# Reading an antibody interface through its substitutions

The starting design is an antibody Fv modelled against a bacterial helix-turn-helix conjugative transposon-like domain-containing protein. Its heavy-chain loops lie mostly across the target's helices, while its light-chain loops reach the neighbouring strands.

Target sequence: MAKDYGYPAYEKIVNASNGNEQAIKEILRFYDGYISKLCLRPFYHENGKVSMRIDEELKGEVQTELMKAMLKFEPKVK

Starting design: VH: QVQLVQSGAEVKKPGASVKVSCKAFGYTNGFVLMHWVRQAPGQGLEWVGWILLVSDITNYAQKFQGRVTMTRDTSISTAYMELSRLRSDDTAVYYCARPTESNLFKYIWGQGTMVTVSS VL: DIQMTQSPSSVSASVGDRVTIACRASESVSSDLNWYQQRPGKAPQLLIYAASSLHSGVPSRFSGSGSGTDFTLTINSLQPEDFATYYCQQDLYNPWTFGGGTKLEIK

Predicted complex (target, then binder):
């Protein structure tokens, strides 16, 4: 799968900053793949095998901070 | 386009600390991570860690735990990496890197900051 | 941590030559592999991301291939500006890990 992730449109971020629930949900879903990947850790099994595991606690913390940042986002003023 | 400009070269003695800055120029949101990577002279590249730019959440490579602190100041679009209890083998060029404005998985890099630790 | 092994560590070549650089990961990194070019005294510059996608402005003589554990960077018809050090890097797992580099020198 290609890793060519764009960014949410500026207008959607502005809508999220105004409390638009749909915009907030869509932005969180957009960043979910990015955040999940950055929270991947190798897990070393007793048999010497390695598997990929998401650090769910770290992921939750990052998602919470992104939501807070969206609600605090200040649109540019002319 | 976003550009990353780092602070100037530093010369330090063993046991000291160094704080490198990385300032972003251009329009960007902070919903991404800033990574820090170093390269000792004549050697390869080594990841130090990352910081979430909209918060103080960090993730450090194990070898740097307890010696590295990453911070940011969003009011001036600047991220920082501080490394303490410096040793001669910390001599390296330190780079910051973050996603481009157009793609979360294409990275742009600062120009590098040479930190020399000499006794 | 995922070990990235590059080969060769250095190569001497002439302008116009084709050069192939290999990168092997100790565990599958899917297609999450980047290639960087680094000229002396400069920061690494992205060439290829996602194993095979060319970064904007990179000449088409550069190509990447592979998935899983085995990856290749190919430079067709070398130009004078291509003499540099090349690194592979996986960004699937934390920590990011890099190959040891391949120095491409003028013969």
């Amino acid at each position: 799968m290609a890793k060519d992730y764009g960014y949410p449109a500026y207008e959607k971020i502005v809508n999220a900053s105004n409390g638009n629930e749909q915009a907030i949900k869509e932005i969180l879903r957009f960043y979910d793949g990015y955040i999940s990947k950055l929270c991947l850790r190798p897990f070393y099994h007793e048999n010497g095998k390695v598997s990929m595991r998401i650090d769910e606690e770290l992921k939750g913390e990052v998602q919470t901070e992104l939501m807070k940042a969206m609600l605090k986002f200040e649109p540019k003023v002319k | 386009q976003v550009q990353l400009v780092q602070s100037g070269a530093e010369v330090k003695k063993p046991g000291a600390s160094v704080k490198v800055s990385c300032k972003a120029f251009g329009y960007t949101n902070g919903f991404v991570l800033m990574h820090w990577v170093r390269q000792a002279p004549g050697q390869g590249l080594e990841w130090v860690g990352w910081i979430l730019l909209v918060s103080d959440i960090t993730n450090y490579a194990q070898k740097f735990q307890g010696r590295v602190t990453m911070t940011r100041d969003t009011s001036i679009s600047t991220a920082y990496m501080e490394l303490s209890r410096l040793r001669s083998d910390d001599t390296a060029v330190y780079y910051c890197a973050r996603p481009t404005e157009s793609n979360l998985f294409k990275y742009i890099w600062g120009q590098g900051t040479m930190v020399t630790v000499s006794s | 941590d995922i070990q990235m092994t590059q080969s060769p560590s250095s190569v001497s070549a002439s302008v116009g030559d084709r050069v192939t650089i290999a990168c092997r990961a100790s565990e599958s990194v899917s297609s999450d592999l980047n290639w960087y070019q680094q000229r002396p005294g400069k920061a690494p510059q992205l060439l290829i991301y996602a194993a095979s996608s060319l970064h904007s402005g990179v000449p088409s003589r550069f190509s990447g291939s592979g998935s899983g554990t085995d990856f290749t960077l190919t430079i067709n018809s070398l130009q004078p500006e291509d003499f540099a050090t090349y690194y592979c890097q996986q960004d699937l797992y934390n920590p990011w890990t890099f190959g040891g580099g391949t120095k491409l020198e003028i013969k």

Residues are numbered sequentially along each chain, rather than by an antibody scheme. Heavy-chain Phe31 nestles among target Tyr31, Leu66, Ala69 and Met70, and heavy-chain Leu33, Leu104 and Phe105 gather around target Tyr34. Light-chain Asp32 and Asp91 form salt bridges with target Lys37. All structures and binding effects here are predictions, so experiments might show something different.

## Light-chain Y93L

What happens when leucine replaces a ring in CDR-L3? The variant is a better predicted binder. Tyr93 rests against target Pro42 and Met52; Leu93 keeps both and adds target Leu40, suggesting that a branched hydrocarbon fits this nonpolar strand surface better. This design becomes the current lead.

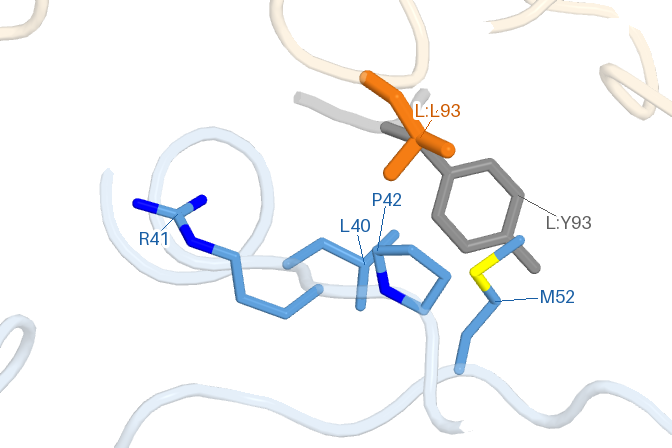
Light-chain Y93L, with the old side chain gray, the new one orange, and target Leu40, Pro42 and Met52 blue. Each close-up shows one of several predicted models, with close polar atoms joined by dashes; some don't hold up in repeat predictions, and the text doesn't count them.

## Heavy-chain L104I + F105L

How does CDR-H3 respond to different hydrophobic shapes? The pair is predicted to be harmless, without being helpful. Ile104 keeps leucine's aromatic neighbours and adds a backbone hydrogen bond to target Tyr5, but Leu105 loses the ring's contacts with target Lys3, Tyr34 and Lys37. Gains and losses may cancel, and the current lead stays.

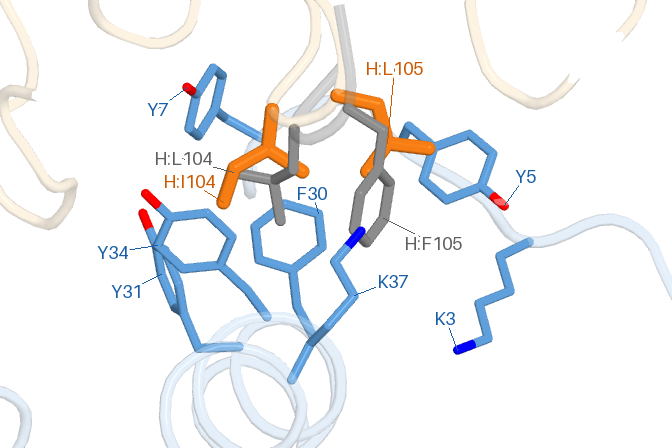
Heavy-chain L104I + F105L beside target Tyr5, Tyr34 and Lys37.

## Light-chain L93N

Can asparagine stand in for the similarly sized leucine? It is predicted to weaken binding greatly and is set aside. The variant has no reliable placement, so its contacts are unknown. A polar amide is probably a poor partner for target Leu40, Pro42 and Met52.

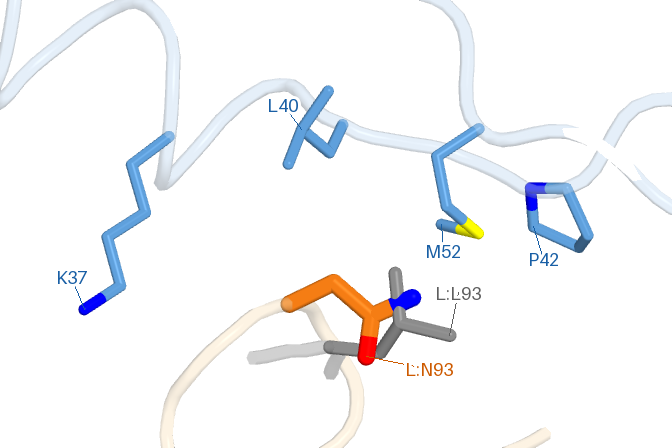
Light-chain L93N near target Leu40, Pro42 and Met52.

## Heavy-chain N103W + light-chain L92W

What does a new tryptophan in each chain do? The calculation strongly disfavors it, leaving the current lead in place. Heavy-chain Asn103 hydrogen-bonds to the backbone of target Lys3, and light-chain Leu92 touches target Leu40. Either bulky replacement might crowd the interface, but no dependable complex emerges to tell us.

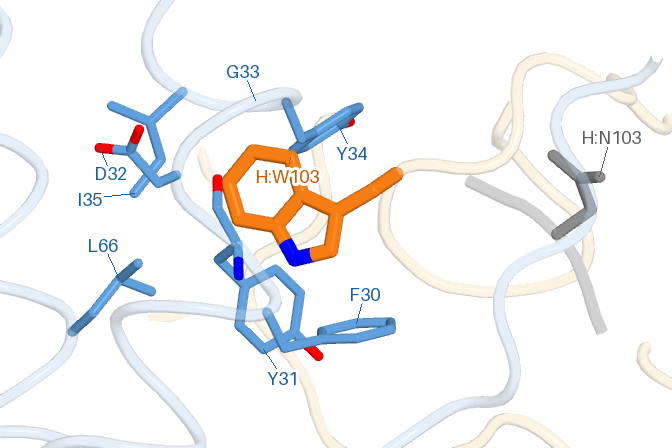
Heavy-chain N103W, laid onto the earlier pose, near target Phe30, Tyr31 and Tyr34.

## Heavy-chain L33W + L52M

What if two helix-facing leucines become tryptophan and methionine? The result is a far poorer predicted binder and is dropped. Leu33 contacts target Tyr34 and Leu38, while Leu52 meets target Val62. Tryptophan may be too large here, though the pose is uncertain and methionine could share the blame.

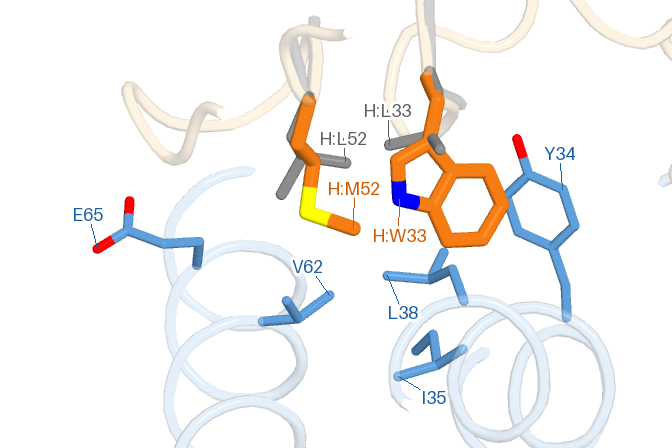
Heavy-chain L33W + L52M, laid onto the earlier pose, by target Tyr34, Leu38 and Val62.

## Heavy-chain L104D + light-chain D91Y

Suppose one loop gains a negative charge while another loses one: what follows? The variant badly underperforms in silico and is not kept. The antibody shifts, placing heavy-chain Asp104 by target Glu21 and Lys25, and light-chain Tyr91 by target Asn20. Burying a charge among aromatic rings and losing a salt bridge to target Lys37 could each destabilize the original pose.

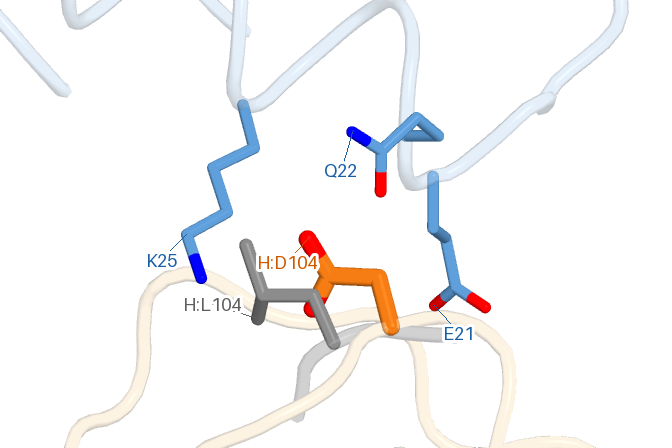
Heavy-chain L104D, with the old binder laid onto the new pose, near target Glu21, Gln22 and Lys25.

## Heavy-chain W50M + light-chain D32Q

How do flexible, neutral side chains fare at these positions? Together they are predicted to be very harmful, so neither is retained. Heavy-chain Trp50 leans on target Leu38, and light-chain Asp32 pairs with target Lys3 and Lys37. Glutamine cannot form those salt bridges, a plausible cost, although the variant's geometry is unresolved.

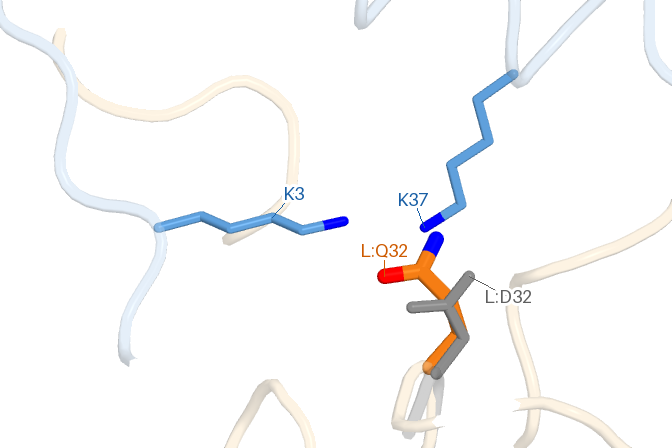
Light-chain D32Q, laid onto the earlier pose, with target Lys3 and Lys37.

## Heavy-chain L33A + L104N

What comes of trading two leucines for alanine and asparagine? This step is predicted to strengthen binding, and both substitutions join the current lead. Ala33 preserves the backbone hydrogen bond to target Tyr34 and the contact with target Leu38. Heavy-chain Trp50 now bonds to that leucine's backbone and reaches target Leu58. Asn104 loses contact with target Tyr7 and Phe30, so room made by alanine may explain the gain, though this step cannot separate the two.

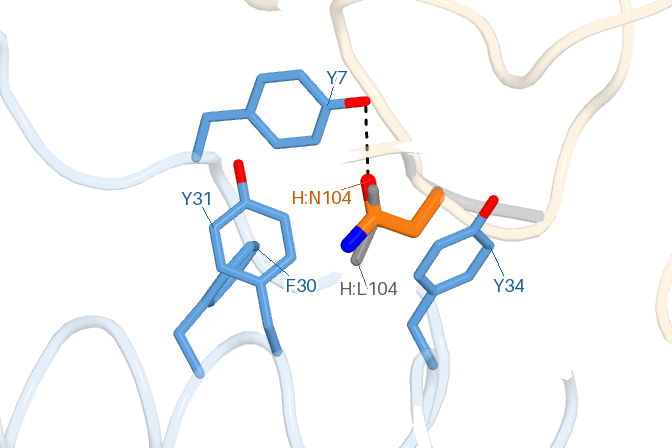
Heavy-chain L104N among target Tyr7, Phe30, Tyr31 and Tyr34.

## Heavy-chain E101S + F105Y

Do new hydroxyl groups in CDR-H3 matter? Predicted binding hardly moves, and the current lead stands. Ser101 only grazes target Tyr7, which Glu101 engages through packing and a backbone hydrogen bond. Tyr105 keeps target Tyr34 and Lys37 but loses Lys3. New contacts elsewhere, including heavy-chain Phe31 with target Ile35, may compensate.

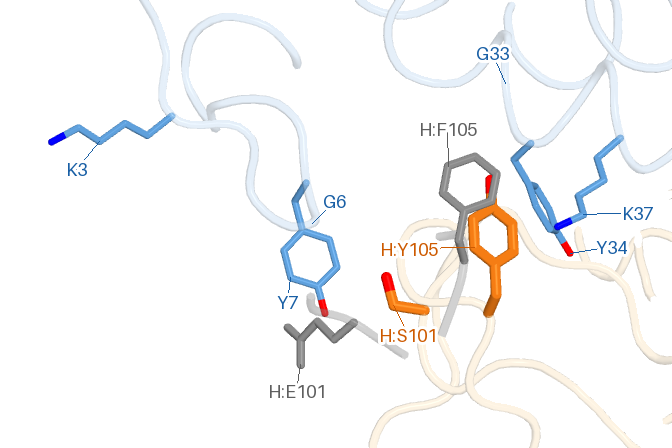
Heavy-chain E101S + F105Y near target Tyr7, Tyr34 and Lys37.

## Heavy-chain L52F + N104M

What about larger nonpolar side chains in CDR-H2 and CDR-H3? The pair is favored by the calculation and enters the current lead. Where Leu52 meets only target Val62, Phe52 also covers target Glu65 and Leu66. Met104 regains target Tyr7 and Phe30 and forms a backbone hydrogen bond with target Tyr5. Either or both may help by burying more surface.

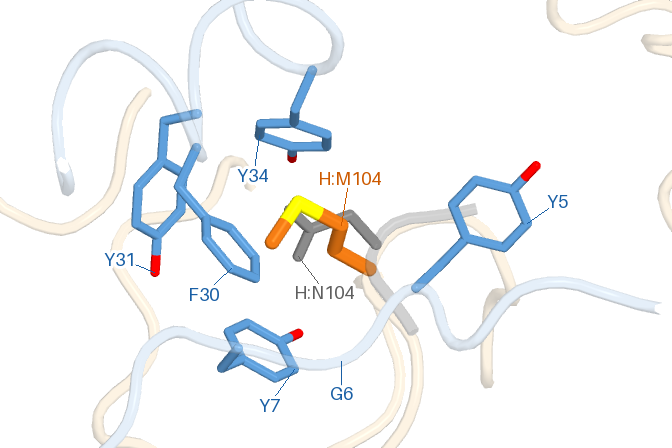
Heavy-chain N104M with target Tyr5, Tyr7, Phe30, Tyr31 and Tyr34.

## Heavy-chain I57H

Does histidine suit a position beside target glutamates? It makes a poorer predicted binder, so isoleucine stays. His57 retains target Val62 and Glu65, reaches target Leu58 and hydrogen-bonds to target Glu61. However, heavy-chain Phe52 loses target Glu65 and Leu66, and heavy-chain Asn59 loses target Leu58. The local gain seems to come at its neighbours' expense.

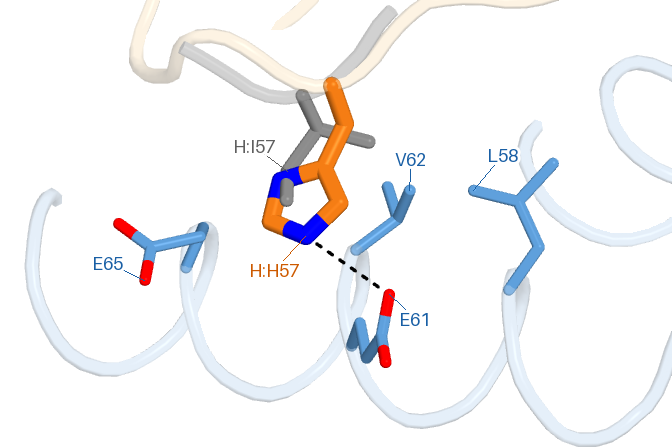
Heavy-chain I57H against target Leu58, Glu61, Val62 and Glu65.

## Heavy-chain G30I + F31Y

How does CDR-H1 take an added side chain and a hydroxyl? The combination underperforms in silico and is left behind. Gly30 only skims the target, and Ile30 finds no lasting partner. The new tyrosine loses phenylalanine's contacts with target Ile13 and Met70 and its backbone bond to target Tyr31. The hydroxyl may suit this pocket poorly, or replacing glycine may strain the loop.

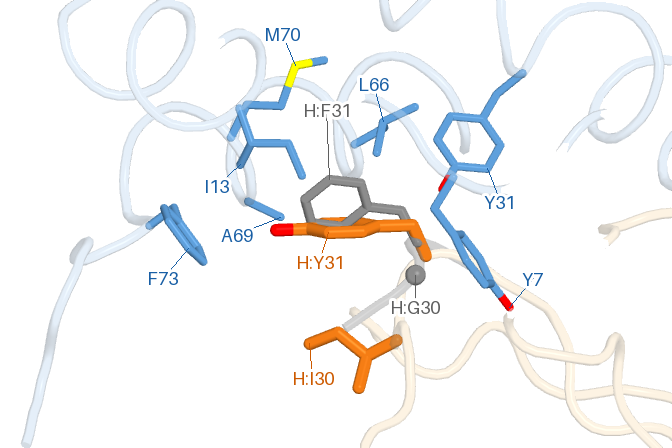
Heavy-chain G30I + F31Y near target Ile13, Tyr31, Leu66 and Met70.

## Heavy-chain F31W

And tryptophan in the same pocket? The calculation is essentially indifferent. Trp31 keeps phenylalanine's packing partners and adds target Phe73, but lacks the backbone bond to target Tyr31, perhaps an even trade. The current lead keeps phenylalanine.

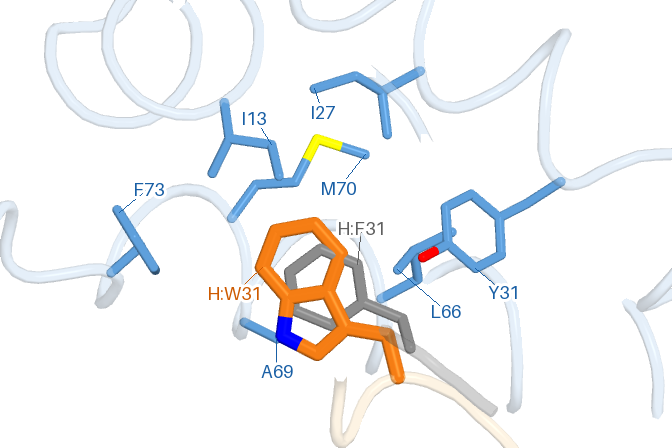
Heavy-chain F31W among target Ile13, Tyr31, Leu66, Met70 and Phe73.

## Light-chain S28G

What does removing a CDR-L1 side chain change? Predicted binding stays about the same, and serine remains. Both residues merely brush target Met52, so there is probably little to gain or lose.

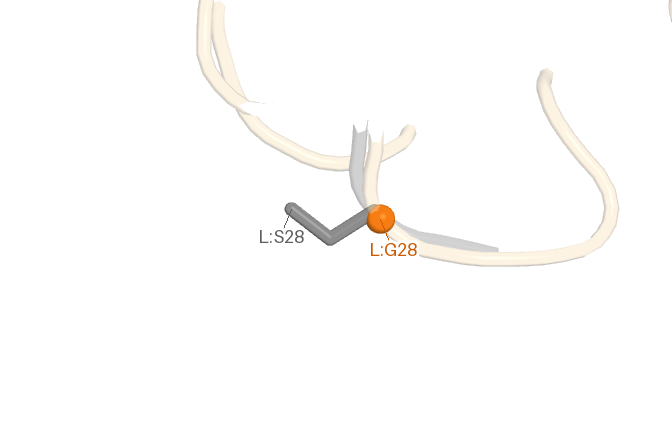
Light-chain S28G, with no target residue close enough to draw.

## Heavy-chain A33L

What if leucine returns to this position alone? The reversal is predicted to weaken binding sharply, so alanine stays. Leu33 makes the same direct contacts, but heavy-chain Trp50 loses its hydrogen bond and packing with target Leu38, and heavy-chain Asn59 loses target Leu58. This isolates alanine's value, which likely lies in leaving its neighbours room to settle.

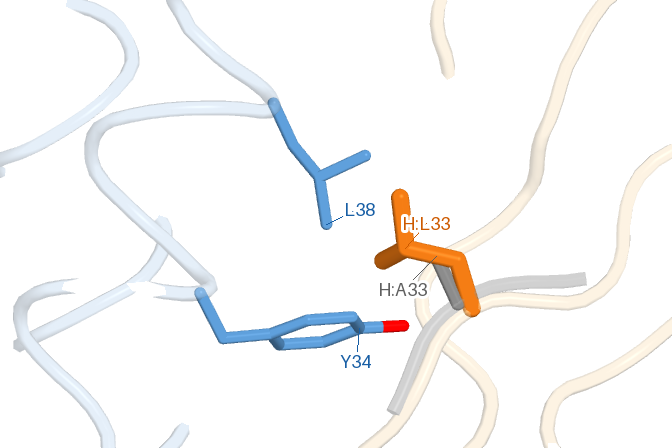
Heavy-chain A33L beside target Tyr34 and Leu38.

## Heavy-chain W50P + S102Y

Can a ring be removed from one loop and another added elsewhere? This pair is strongly disfavored by the calculation and is discarded. Pro50 loses tryptophan's hold on target Leu38 and Leu58, while Tyr102, like serine, scarcely meets the target loop from Asp4 to Tyr7. The missing indole is the likelier cause, though it is not tested alone.

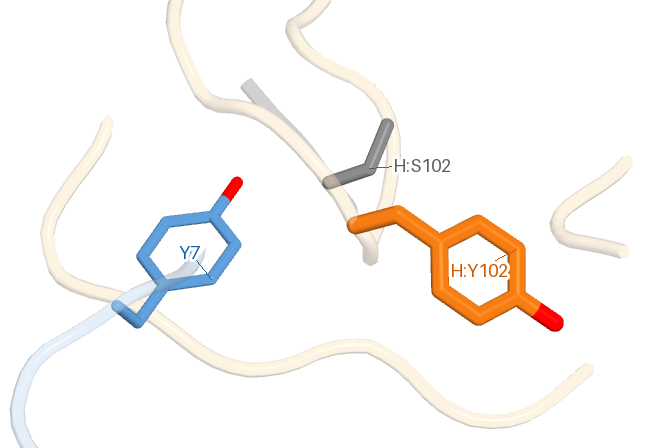
Heavy-chain S102Y near target Tyr7.

## What does this target want from a binder?

The best design overall carries light-chain Y93L and heavy-chain L33A + L52F + L104M, and is a far better predicted binder than the start.

Final design: VH: QVQLVQSGAEVKKPGASVKVSCKAFGYTNGFVAMHWVRQAPGQGLEWVGWIFLVSDITNYAQKFQGRVTMTRDTSISTAYMELSRLRSDDTAVYYCARPTESNMFKYIWGQGTMVTVSS VL: DIQMTQSPSSVSASVGDRVTIACRASESVSSDLNWYQQRPGKAPQLLIYAASSLHSGVPSRFSGSGSGTDFTLTINSLQPEDFATYYCQQDLLNPWTFGGGTKLEIK

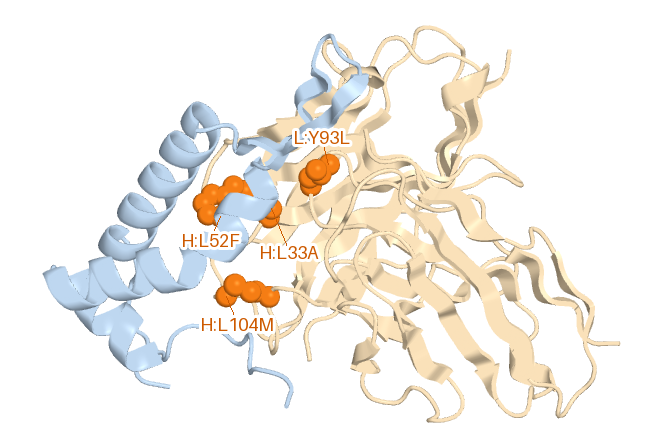
The whole final complex, with the target pale blue, the binder pale orange and side chains that differ from the start as orange spheres.

Across the helices, the predictions favor aromatic side chains: phenylalanine or tryptophan at heavy-chain 31, and heavy-chain Trp50 against target Leu38, with a small alanine at heavy-chain 33. Heavy-chain Phe52 and Met104 are favored as a pair, covering the patch at target Val62 and the aromatic cluster around target Tyr34. On the strands, the predictions prefer nonpolar light-chain Leu93, and every lead keeps acidic light-chain Asp32 and Asp91, the partners of target Lys37.

The calculations argue against leucine at heavy-chain 33, histidine at heavy-chain 57 and asparagine at light-chain 93. Paired substitutions also caution, less specifically, against removing heavy-chain Trp50 or either light-chain aspartate, charging heavy-chain 104, or placing tryptophan at heavy-chain 33, heavy-chain 103 or light-chain 92. Overall, the predictions favor side chains that fit their own patch while letting their neighbours reach the target.